Changing a nanobody step by step against an actinomycete protein

The starting design was a nanobody (VHH) that sat against a helix and neighbouring loops of its target, a protein often found in actinomycetes clustered with signal peptidase and/or RNaseHII. All structures and outcomes here came from computation, not from experiment.

Target sequence: MSAEDLENYETDMELQLYREYRDVVGLFTYVVETERRFYLANHVDLQARSADGEVYFDLTLQDAWVWDVYRSARFVKNVRVITFKDVNVEELAKSDDLELLKASDLGNDLGN

Starting design: QVQLQESGGGLVQAGGSLRLSCAVSGSTFSNMVLGWYRQAPGKQREFVASIFPGGTTNYRDSVKGRFTISRDNAKNTVYLQMNSLKPEDTAVYYCNAFLILRGGSSDSGEYWGQGTQVTVSS

Predicted complex (target, then binder):
């Protein structure tokens, strides 16, 4: 497989993922960004916890959509993330709002 | 309560075609991501195709070009047109819906039909 063939394949996968995102983003209330994953969700529970003098985050999402090019099924009933890294949660405007949150930076060429 | 009912399965010769239908009741069809999965005896259930509210479709590589998913929002029905069928396509086919409602309604989430058998003979 040439470098050009690999680049085109990855671009097609990312474009497909963006199209899914575009179709559903207006149906979700929250964007959640962790170190490794980006999620859309309508239910988010984020708790700061302490163990041995270190603060960590305990995140639960329900009925989420995950930005993952390698999954065939991107809807997940329950997600639990435990991390010492920052977790960003942002409330989305409704679907007709042109002020889409910065998660749109993941796709670049996209409107509303 | 959301309910899904598949139909259109049956026995068909290799190279033939079938069209599966899934009627959806009990909530807003236009907000659903709809899909088809299949399960052959002794195997895990596998993704076949999906269609999103805006019309975006996704396919398992092995069916791409042979199967077409479509939706009719007026009839609250999702379809799977299966062409150039192979014995390897033999499975129970399940309709799937993911209902997305802002505000985290208890009706949101994933729903499954009961399945319809597709058998492709050589």
């Amino acid at each position: 497989m040439s470098a050009e063939d690999l680049e085109n394949y990855e671009t097609d996968m990312e474009l497909q993922l963006y199209r899914e995102y575009r179709d559903v983003v207006g149906l979700f209330t929250y964007v959640v960004e962790t170190e490794r994953r980006f999620y859309l969700a309508n239910h988010v529970d984020l708790q700061a916890r302490s163990a041995d003098g270190e603060v960590y985050f305990d995140l639960t999402l329900q009925d989420a959509w995950v930005w993952d090019v390698y999954r065939s099924a991107r809807f997940v009933k329950n997600v639990r993330v435990i991390t010492f890294k920052d977790v960003n949660v942002e409330e989305l405007a409704k679907s007709d709002d042109l002020e889409l949150l910065k998660a749109s930076d993941l796709g670049n060429d996209l409107g509303n | 309560q959301v309910q899904l009912q598949e139909s259109g399965g049956g026995l068909v010769q290799a190279g033939g075609s079938l069209r599966l239908s899934c009627a959806v009741s009990g909530s807003t069809f236009s907000n659903m991501v709809l899909g088809w999965y299949r399960q052959a005896p002794g195997k895990q259930r596998e993704f076949v195709a999906s269609i999103f509210p805006g019309g975006t479709t996704n396919y398992r590589d092995s069916v791409k070009g042979r199967f077409t998913i479509s939706r009719d929002n007026a009839k609250n029905t999702v379809y799977l047109q299966m062409n150039s069928l192979k014995p390897e396509d033999t499975a129970v086919y399940y309709c799937n819906a993911f209902l997305i409602l802002r505000g985290g309604s208890s009706d949101s989430g994933e729903y499954w039909g009961q399945g319809t058998q597709v058998t492709v003979s050589s």

Numbering runs sequentially along each chain and follows no antibody scheme. The binder's CDR2 lay along the helix, where Gly54, Gly55 and Thr56 hydrogen-bonded to target Asp23, Thr57 to target Gln16, and Asn58 to target Glu20. In CDR3, Ile100 rested on a hydrophobic target patch formed by Val24, Leu27, Phe28 and Phe75. Each step was compared with the baseline, the best design so far.

1. Changing phenylalanine 52 to aspartate and proline 53 to glutamate gave a design that greatly underperformed the start in silico. Phe52 had lain against target Glu20, Asp23, Val24 and Phe75, but the variant could not be placed reliably. Losing the ring and bringing negative charges to an acidic helix were plausible causes.

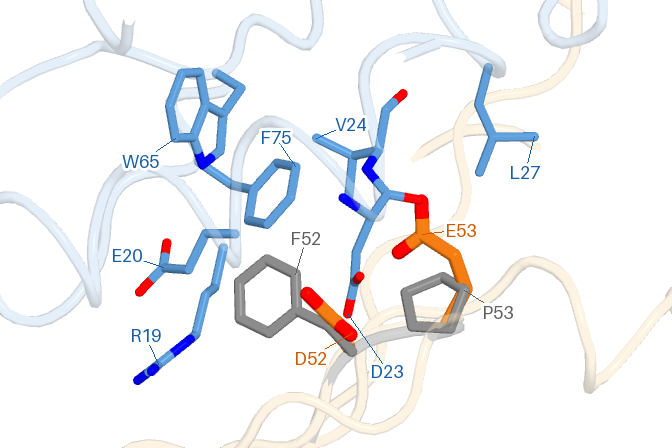
Phenylalanine 52 to aspartate and proline 53 to glutamate, overlaid on the earlier pose, with old side chains gray, new ones orange and target residues, including Glu20 and Asp23, blue. These views use one predicted model apiece and draw its polar contacts as dashes; the discussion ignores those that don't recur across predictions.

2. Phenylalanine 98 to valine with glycine 109 to phenylalanine underperformed in silico. Val98 kept target Phe75 but lost Asp63, while Phe109 reached both, plus target Val76 and Lys77. The binder shifted, parting Ile100 from target Val24 and Arg102 from target Gly26, so the added packing may have cost fit elsewhere.

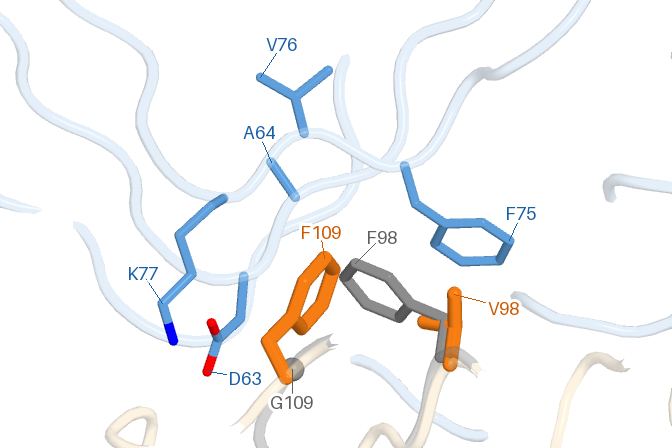
Glycine 109 to phenylalanine and phenylalanine 98 to valine, with target Asp63, Phe75, Val76 and Lys77.

3. With asparagine 58 changed to phenylalanine and isoleucine 100 to leucine, the design underperformed severely in silico. No dependable pose emerged. Phenylalanine could not replace the hydrogen bond to target Glu20, and leucine's different branching may have suited the hydrophobic patch less well.

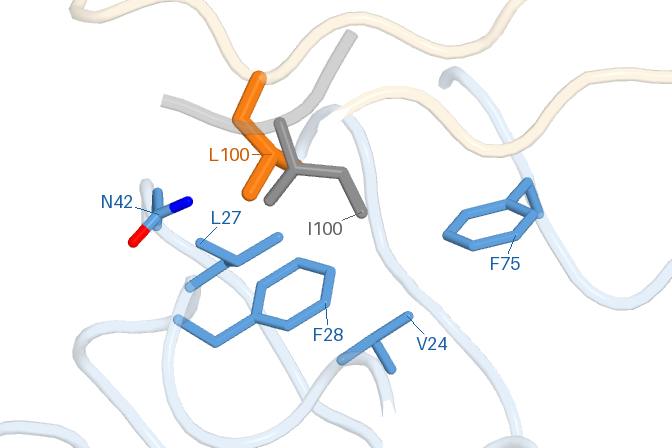
Isoleucine 100 to leucine, overlaid on the earlier pose, with target Val24, Leu27, Phe28 and Phe75.

4. Phenylalanine 52 to tyrosine and phenylalanine 98 to valine together outperformed the start in silico, giving a new baseline. Tyr52 still lay against target Glu20, Asp23 and Val24, and added hydrogen bonds to target Glu20 and Trp65. Its hydroxyl seemed suited to this partly polar site. Val98 kept target Phe75, and this step alone could not divide the credit.

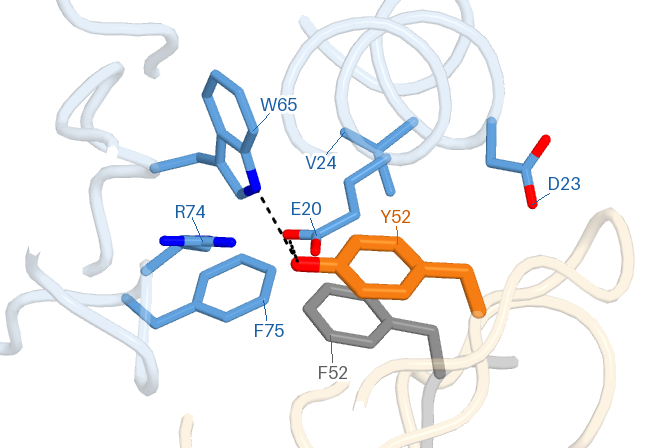
Phenylalanine 52 to tyrosine, with target Glu20, Asp23, Val24 and Trp65.

5. Threonine 28 to aspartate with leucine 101 to arginine roughly matched the baseline in silico and was not kept. Binder position 28 had no lasting contact either way. Position 101 bonded to target Asn42 through its backbone, which probably explained its tolerance. New backbone bonds from Arg102 to target Leu27 and Gly103 to target Asn42 brought no clear gain.

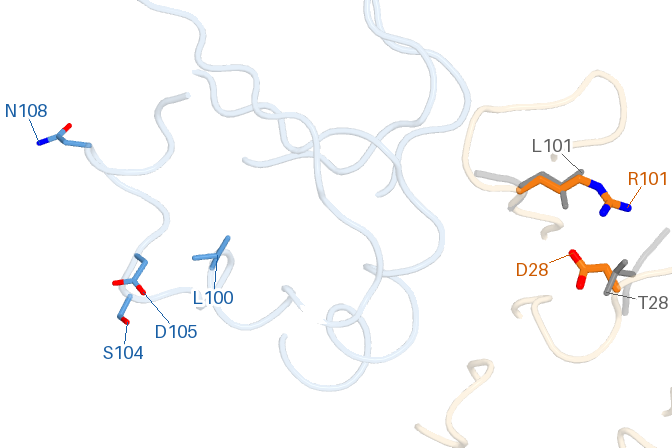
Leucine 101 to arginine and threonine 28 to aspartate, with target Leu100, Ser104, Asp105 and Asn108.

6. Returning tyrosine 52 to phenylalanine while changing serine 105 to glycine made the design underperform in silico. The ring stayed on the helix, but its hydrogen bonds to target Glu20 and Trp65 vanished, and Thr56 lost its contact with Glu20. Since binder position 105 had no lasting contact, this pointed to the value of the tyrosine hydroxyl.

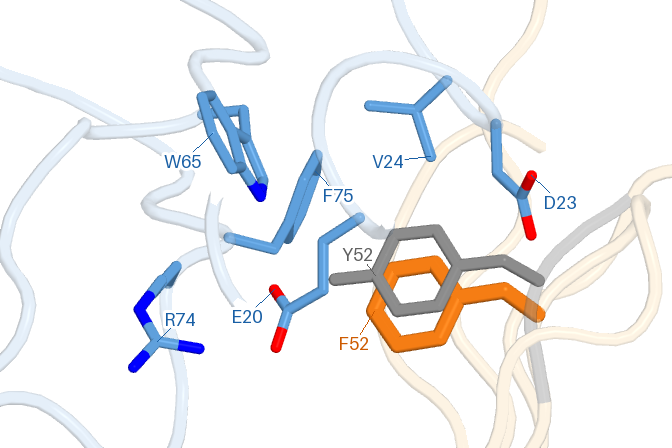
Tyrosine 52 to phenylalanine, with target Glu20, Asp23, Val24 and Trp65.

7. Valine 98 to threonine with isoleucine 100 to threonine underperformed by a wide margin in silico. Both original residues had touched target Phe75, and the variant's placement was uncertain. Polar hydroxyls were probably a poor exchange for hydrocarbon on this hydrophobic patch.

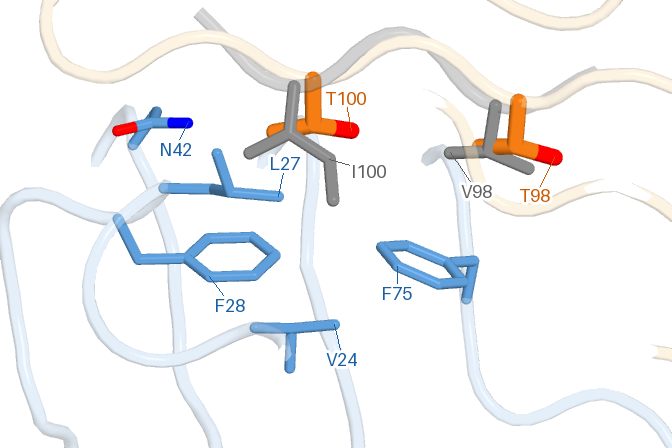
Valine 98 and isoleucine 100 each to threonine, with target Val24, Leu27, Phe28 and Phe75.

8. The design changing asparagine 31 to leucine and proline 53 to leucine underperformed in silico. Leu31 only grazed target Leu27, as asparagine had, while Leu53 met it more fully than proline. However, Gly55 lost its bond to target Asp23, and Ile100 lost target Val24. Proline's rigidity may have helped shape CDR2.

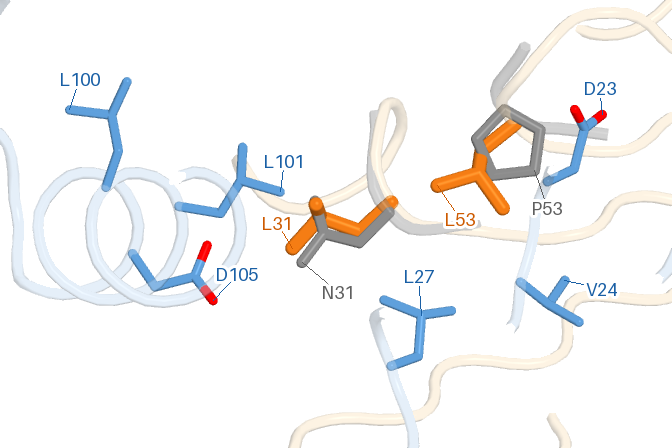
Proline 53 and asparagine 31 each to leucine, with target Asp23, Val24 and Leu27.

9. Serine 27 to threonine and serine 106 to alanine left performance about level in silico, so the baseline stood. Neither binder position engaged the target consistently, before or after.

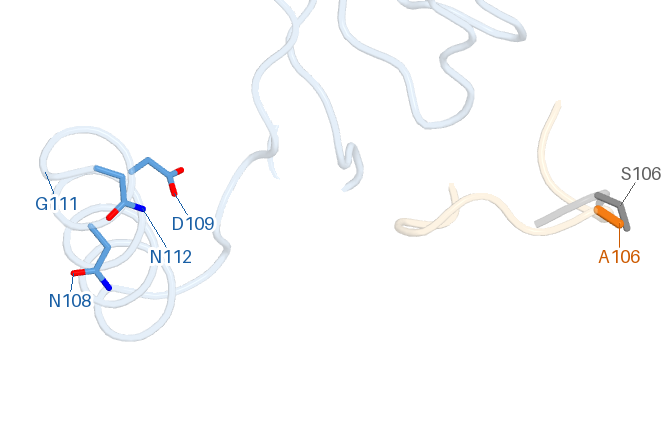
Serine 106 to alanine, with target Asn108, Asp109, Gly111 and Asn112.

10. Threonine 56 to arginine, paired with leucine 101 to arginine, underperformed heavily in silico and gave no trustworthy pose. Because Arg101 had been tolerated in step 5, Arg56 was the likelier cause. Thr56 had nestled against target Arg19 and Glu20 while bonding to Asp23, a close fit that a long arginine probably could not reproduce.

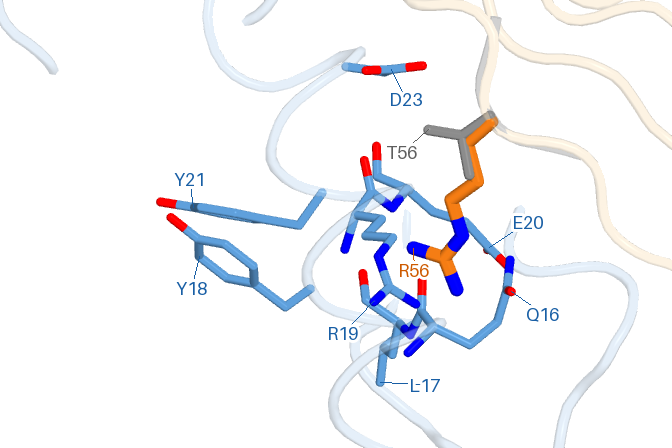
Threonine 56 to arginine, overlaid on the earlier pose, with target Arg19, Glu20 and Asp23.

11. With arginine 102 changed to proline and glycine 104 to histidine, the design outperformed the baseline in silico and replaced it. Arg102 had touched target Leu27 and Phe28 and bonded to the target backbone at Phe28 and Leu92, whereas Pro102 merely brushed target Asn42. His104 packed against and hydrogen-bonded to target His43, where glycine had only grazed Asn42. Elsewhere, Thr56 gained packing against target Asp23 and Ile100 lost target Val24. The histidine contact, a stiffer loop or both could have been responsible.

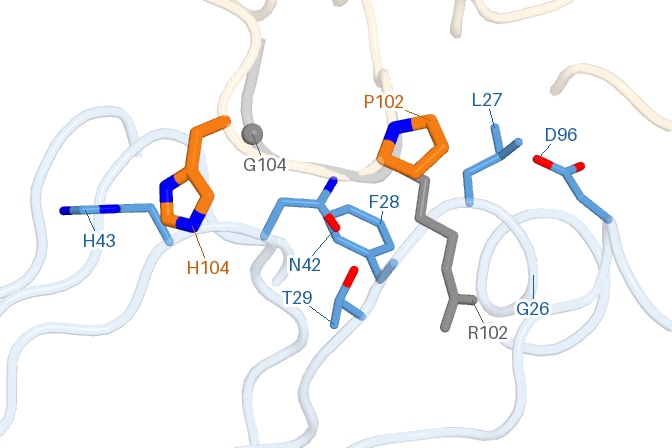
Arginine 102 to proline and glycine 104 to histidine, with target Leu27, Phe28, Asn42 and His43.

12. Proline 102 to serine with glutamate 110 to tyrosine greatly underperformed in silico, leaving the pose unresolved. The old residues had only skimmed target Asn42 and Asp63, respectively, so contacts did not explain the loss.

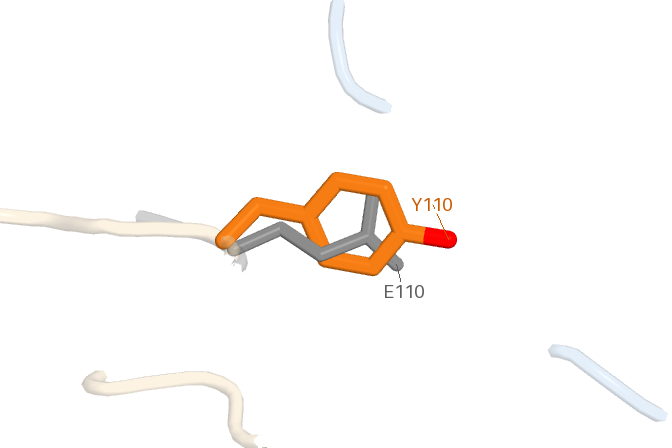
Glutamate 110 to tyrosine, overlaid on the earlier pose, with no target residue near enough to draw.

13. After tyrosine 52 was changed to isoleucine and threonine 57 to leucine, the design underperformed severely in silico and could not be positioned with confidence. Isoleucine lacked the ring and the hydroxyl that had reached target Glu20 and Trp65. That seemed the likelier problem, as Thr57 had bonded to target Gln16 through its backbone.

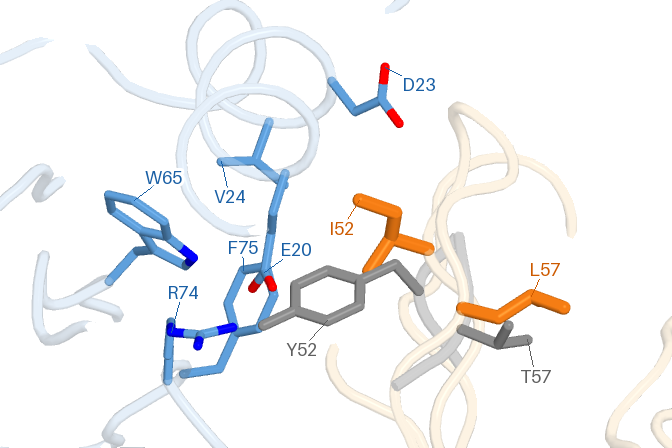
Tyrosine 52 to isoleucine and threonine 57 to leucine, with target Glu20, Val24 and Trp65.

14. Tyrosine 52 to alanine with glycine 55 to leucine underperformed by a large margin in silico. Ala52 retained only target Asp23, losing Glu20, Val24 and Trp65, while Leu55 preserved the backbone bond to Asp23. Binder Ile100 also left target Phe75. Alanine was probably too small to fill the tyrosine's place.

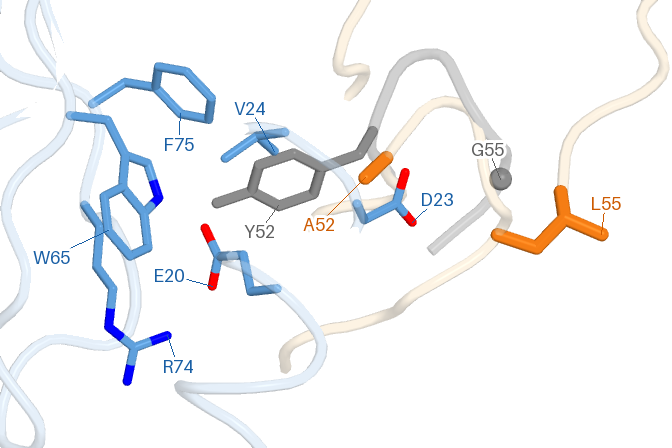
Tyrosine 52 to alanine and glycine 55 to leucine, with target Glu20, Asp23, Val24 and Trp65.

15. Changing glycine 54 to tyrosine and asparagine 58 to aspartate made the design underperform in silico. Tyr54 kept the backbone bond to target Asp23 and added packing there. Asp58 formed a salt bridge with target Arg74, but traded a hydrogen bond to target Glu20 for a close approach of like charges. That repulsion may have outweighed the gains.

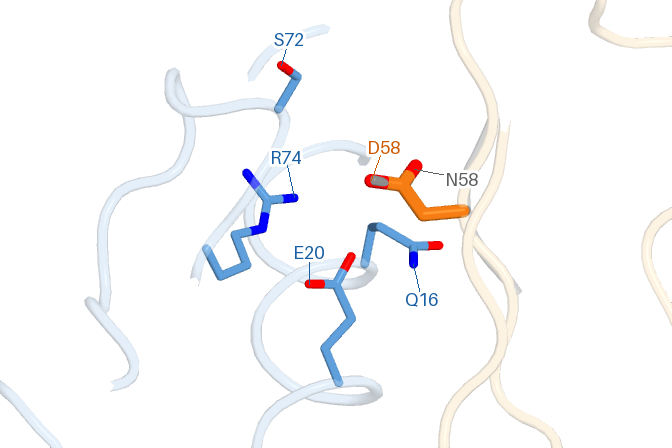
Asparagine 58 to aspartate, with target Gln16, Glu20, Ser72 and Arg74.

16. Threonine 56 to asparagine with valine 98 to leucine underperformed heavily in silico, and no reliable pose was found. Both changes replaced compact, beta-branched residues with larger ones, perhaps disturbing the fit at target Asp23, target Phe75 or both.

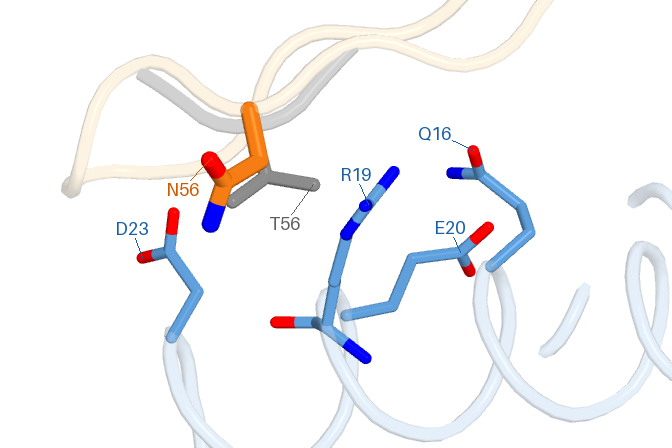
Threonine 56 to asparagine, overlaid on the earlier pose, with target Gln16, Arg19, Glu20 and Asp23.

17. The combination of valine 98 to phenylalanine and leucine 101 to arginine greatly underperformed in silico. The binder adopted a different pose, with Phe98 on target Asp23, Val24 and Leu27 instead of Phe75, and the backbone bond from position 101 to target Asn42 gone. Each residue had been accommodated in an earlier design, suggesting that their effects depended on the surrounding sequence.

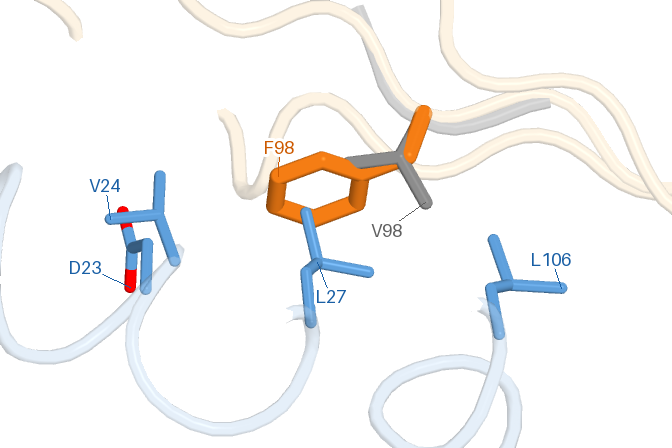
Valine 98 to phenylalanine, with the old binder overlaid on the new pose and target Asp23, Val24 and Leu27.

18. Asparagine 31 to leucine with glycine 103 to glutamate underperformed severely in silico, with no convincing placement. Asn31 had lightly touched target Leu27, and Gly103 target Thr29 and Asn42. Such faint contacts explained little, although CDR3 may have needed glycine's small size or backbone freedom.

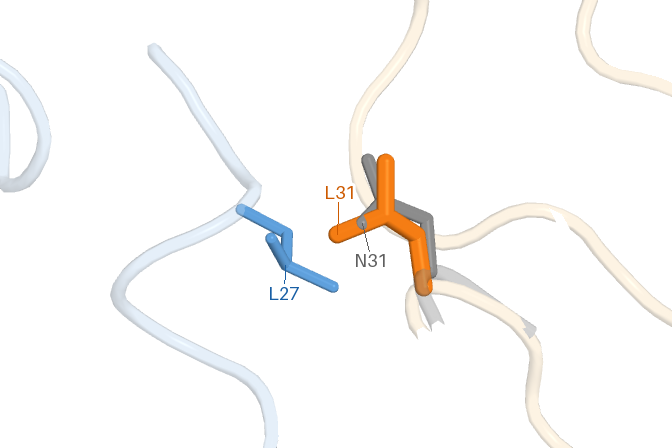
Asparagine 31 to leucine, overlaid on the earlier pose, with target Leu27.

The best design came from step 11 and carried four changes: phenylalanine 52 to tyrosine, phenylalanine 98 to valine, arginine 102 to proline and glycine 104 to histidine. It far outperformed the start in silico, although its interface was predicted with only moderate confidence.

Final design: QVQLQESGGGLVQAGGSLRLSCAVSGSTFSNMVLGWYRQAPGKQREFVASIYPGGTTNYRDSVKGRFTISRDNAKNTVYLQMNSLKPEDTAVYYCNAVLILPGHSSDSGEYWGQGTQVTVSS

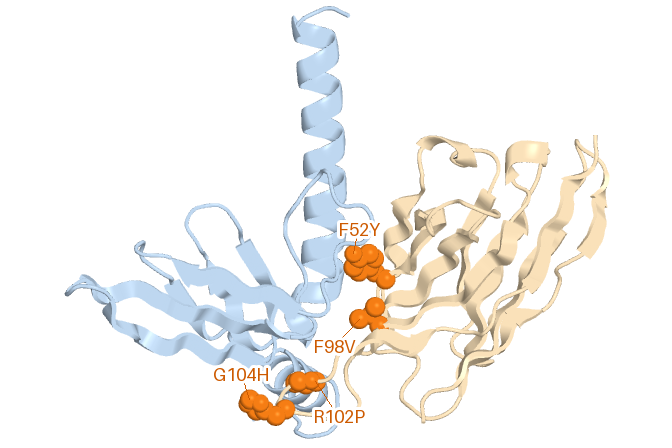
The whole final complex, with the target pale blue, the binder pale orange and side chains that differ from the start as orange spheres.

Against this target, the predictions favored a CDR2 matched to the acidic helix. Binder Tyr52 supplied a ring for packing and a hydroxyl for target Glu20 and Trp65. The backbone of binder positions 54 to 56 and a compact Thr56 held target Asp23, while a neutral Asn58 bonded to target Glu20. In CDR3, they favored branched hydrophobic side chains, with Val98 on target Phe75 and Ile100 on target Leu27, Phe28 and Phe75. They also favored Pro102 together with His104, which reached target His43.

Because changes came in pairs, most single-position preferences remained inferences. The predictions argued against acidic side chains facing target Glu20 and Asp23, losing the ring at binder position 52, enlarging position 56, and placing polar groups on the hydrophobic patch. They also disfavored added bulk that won new contacts at the expense of established ones.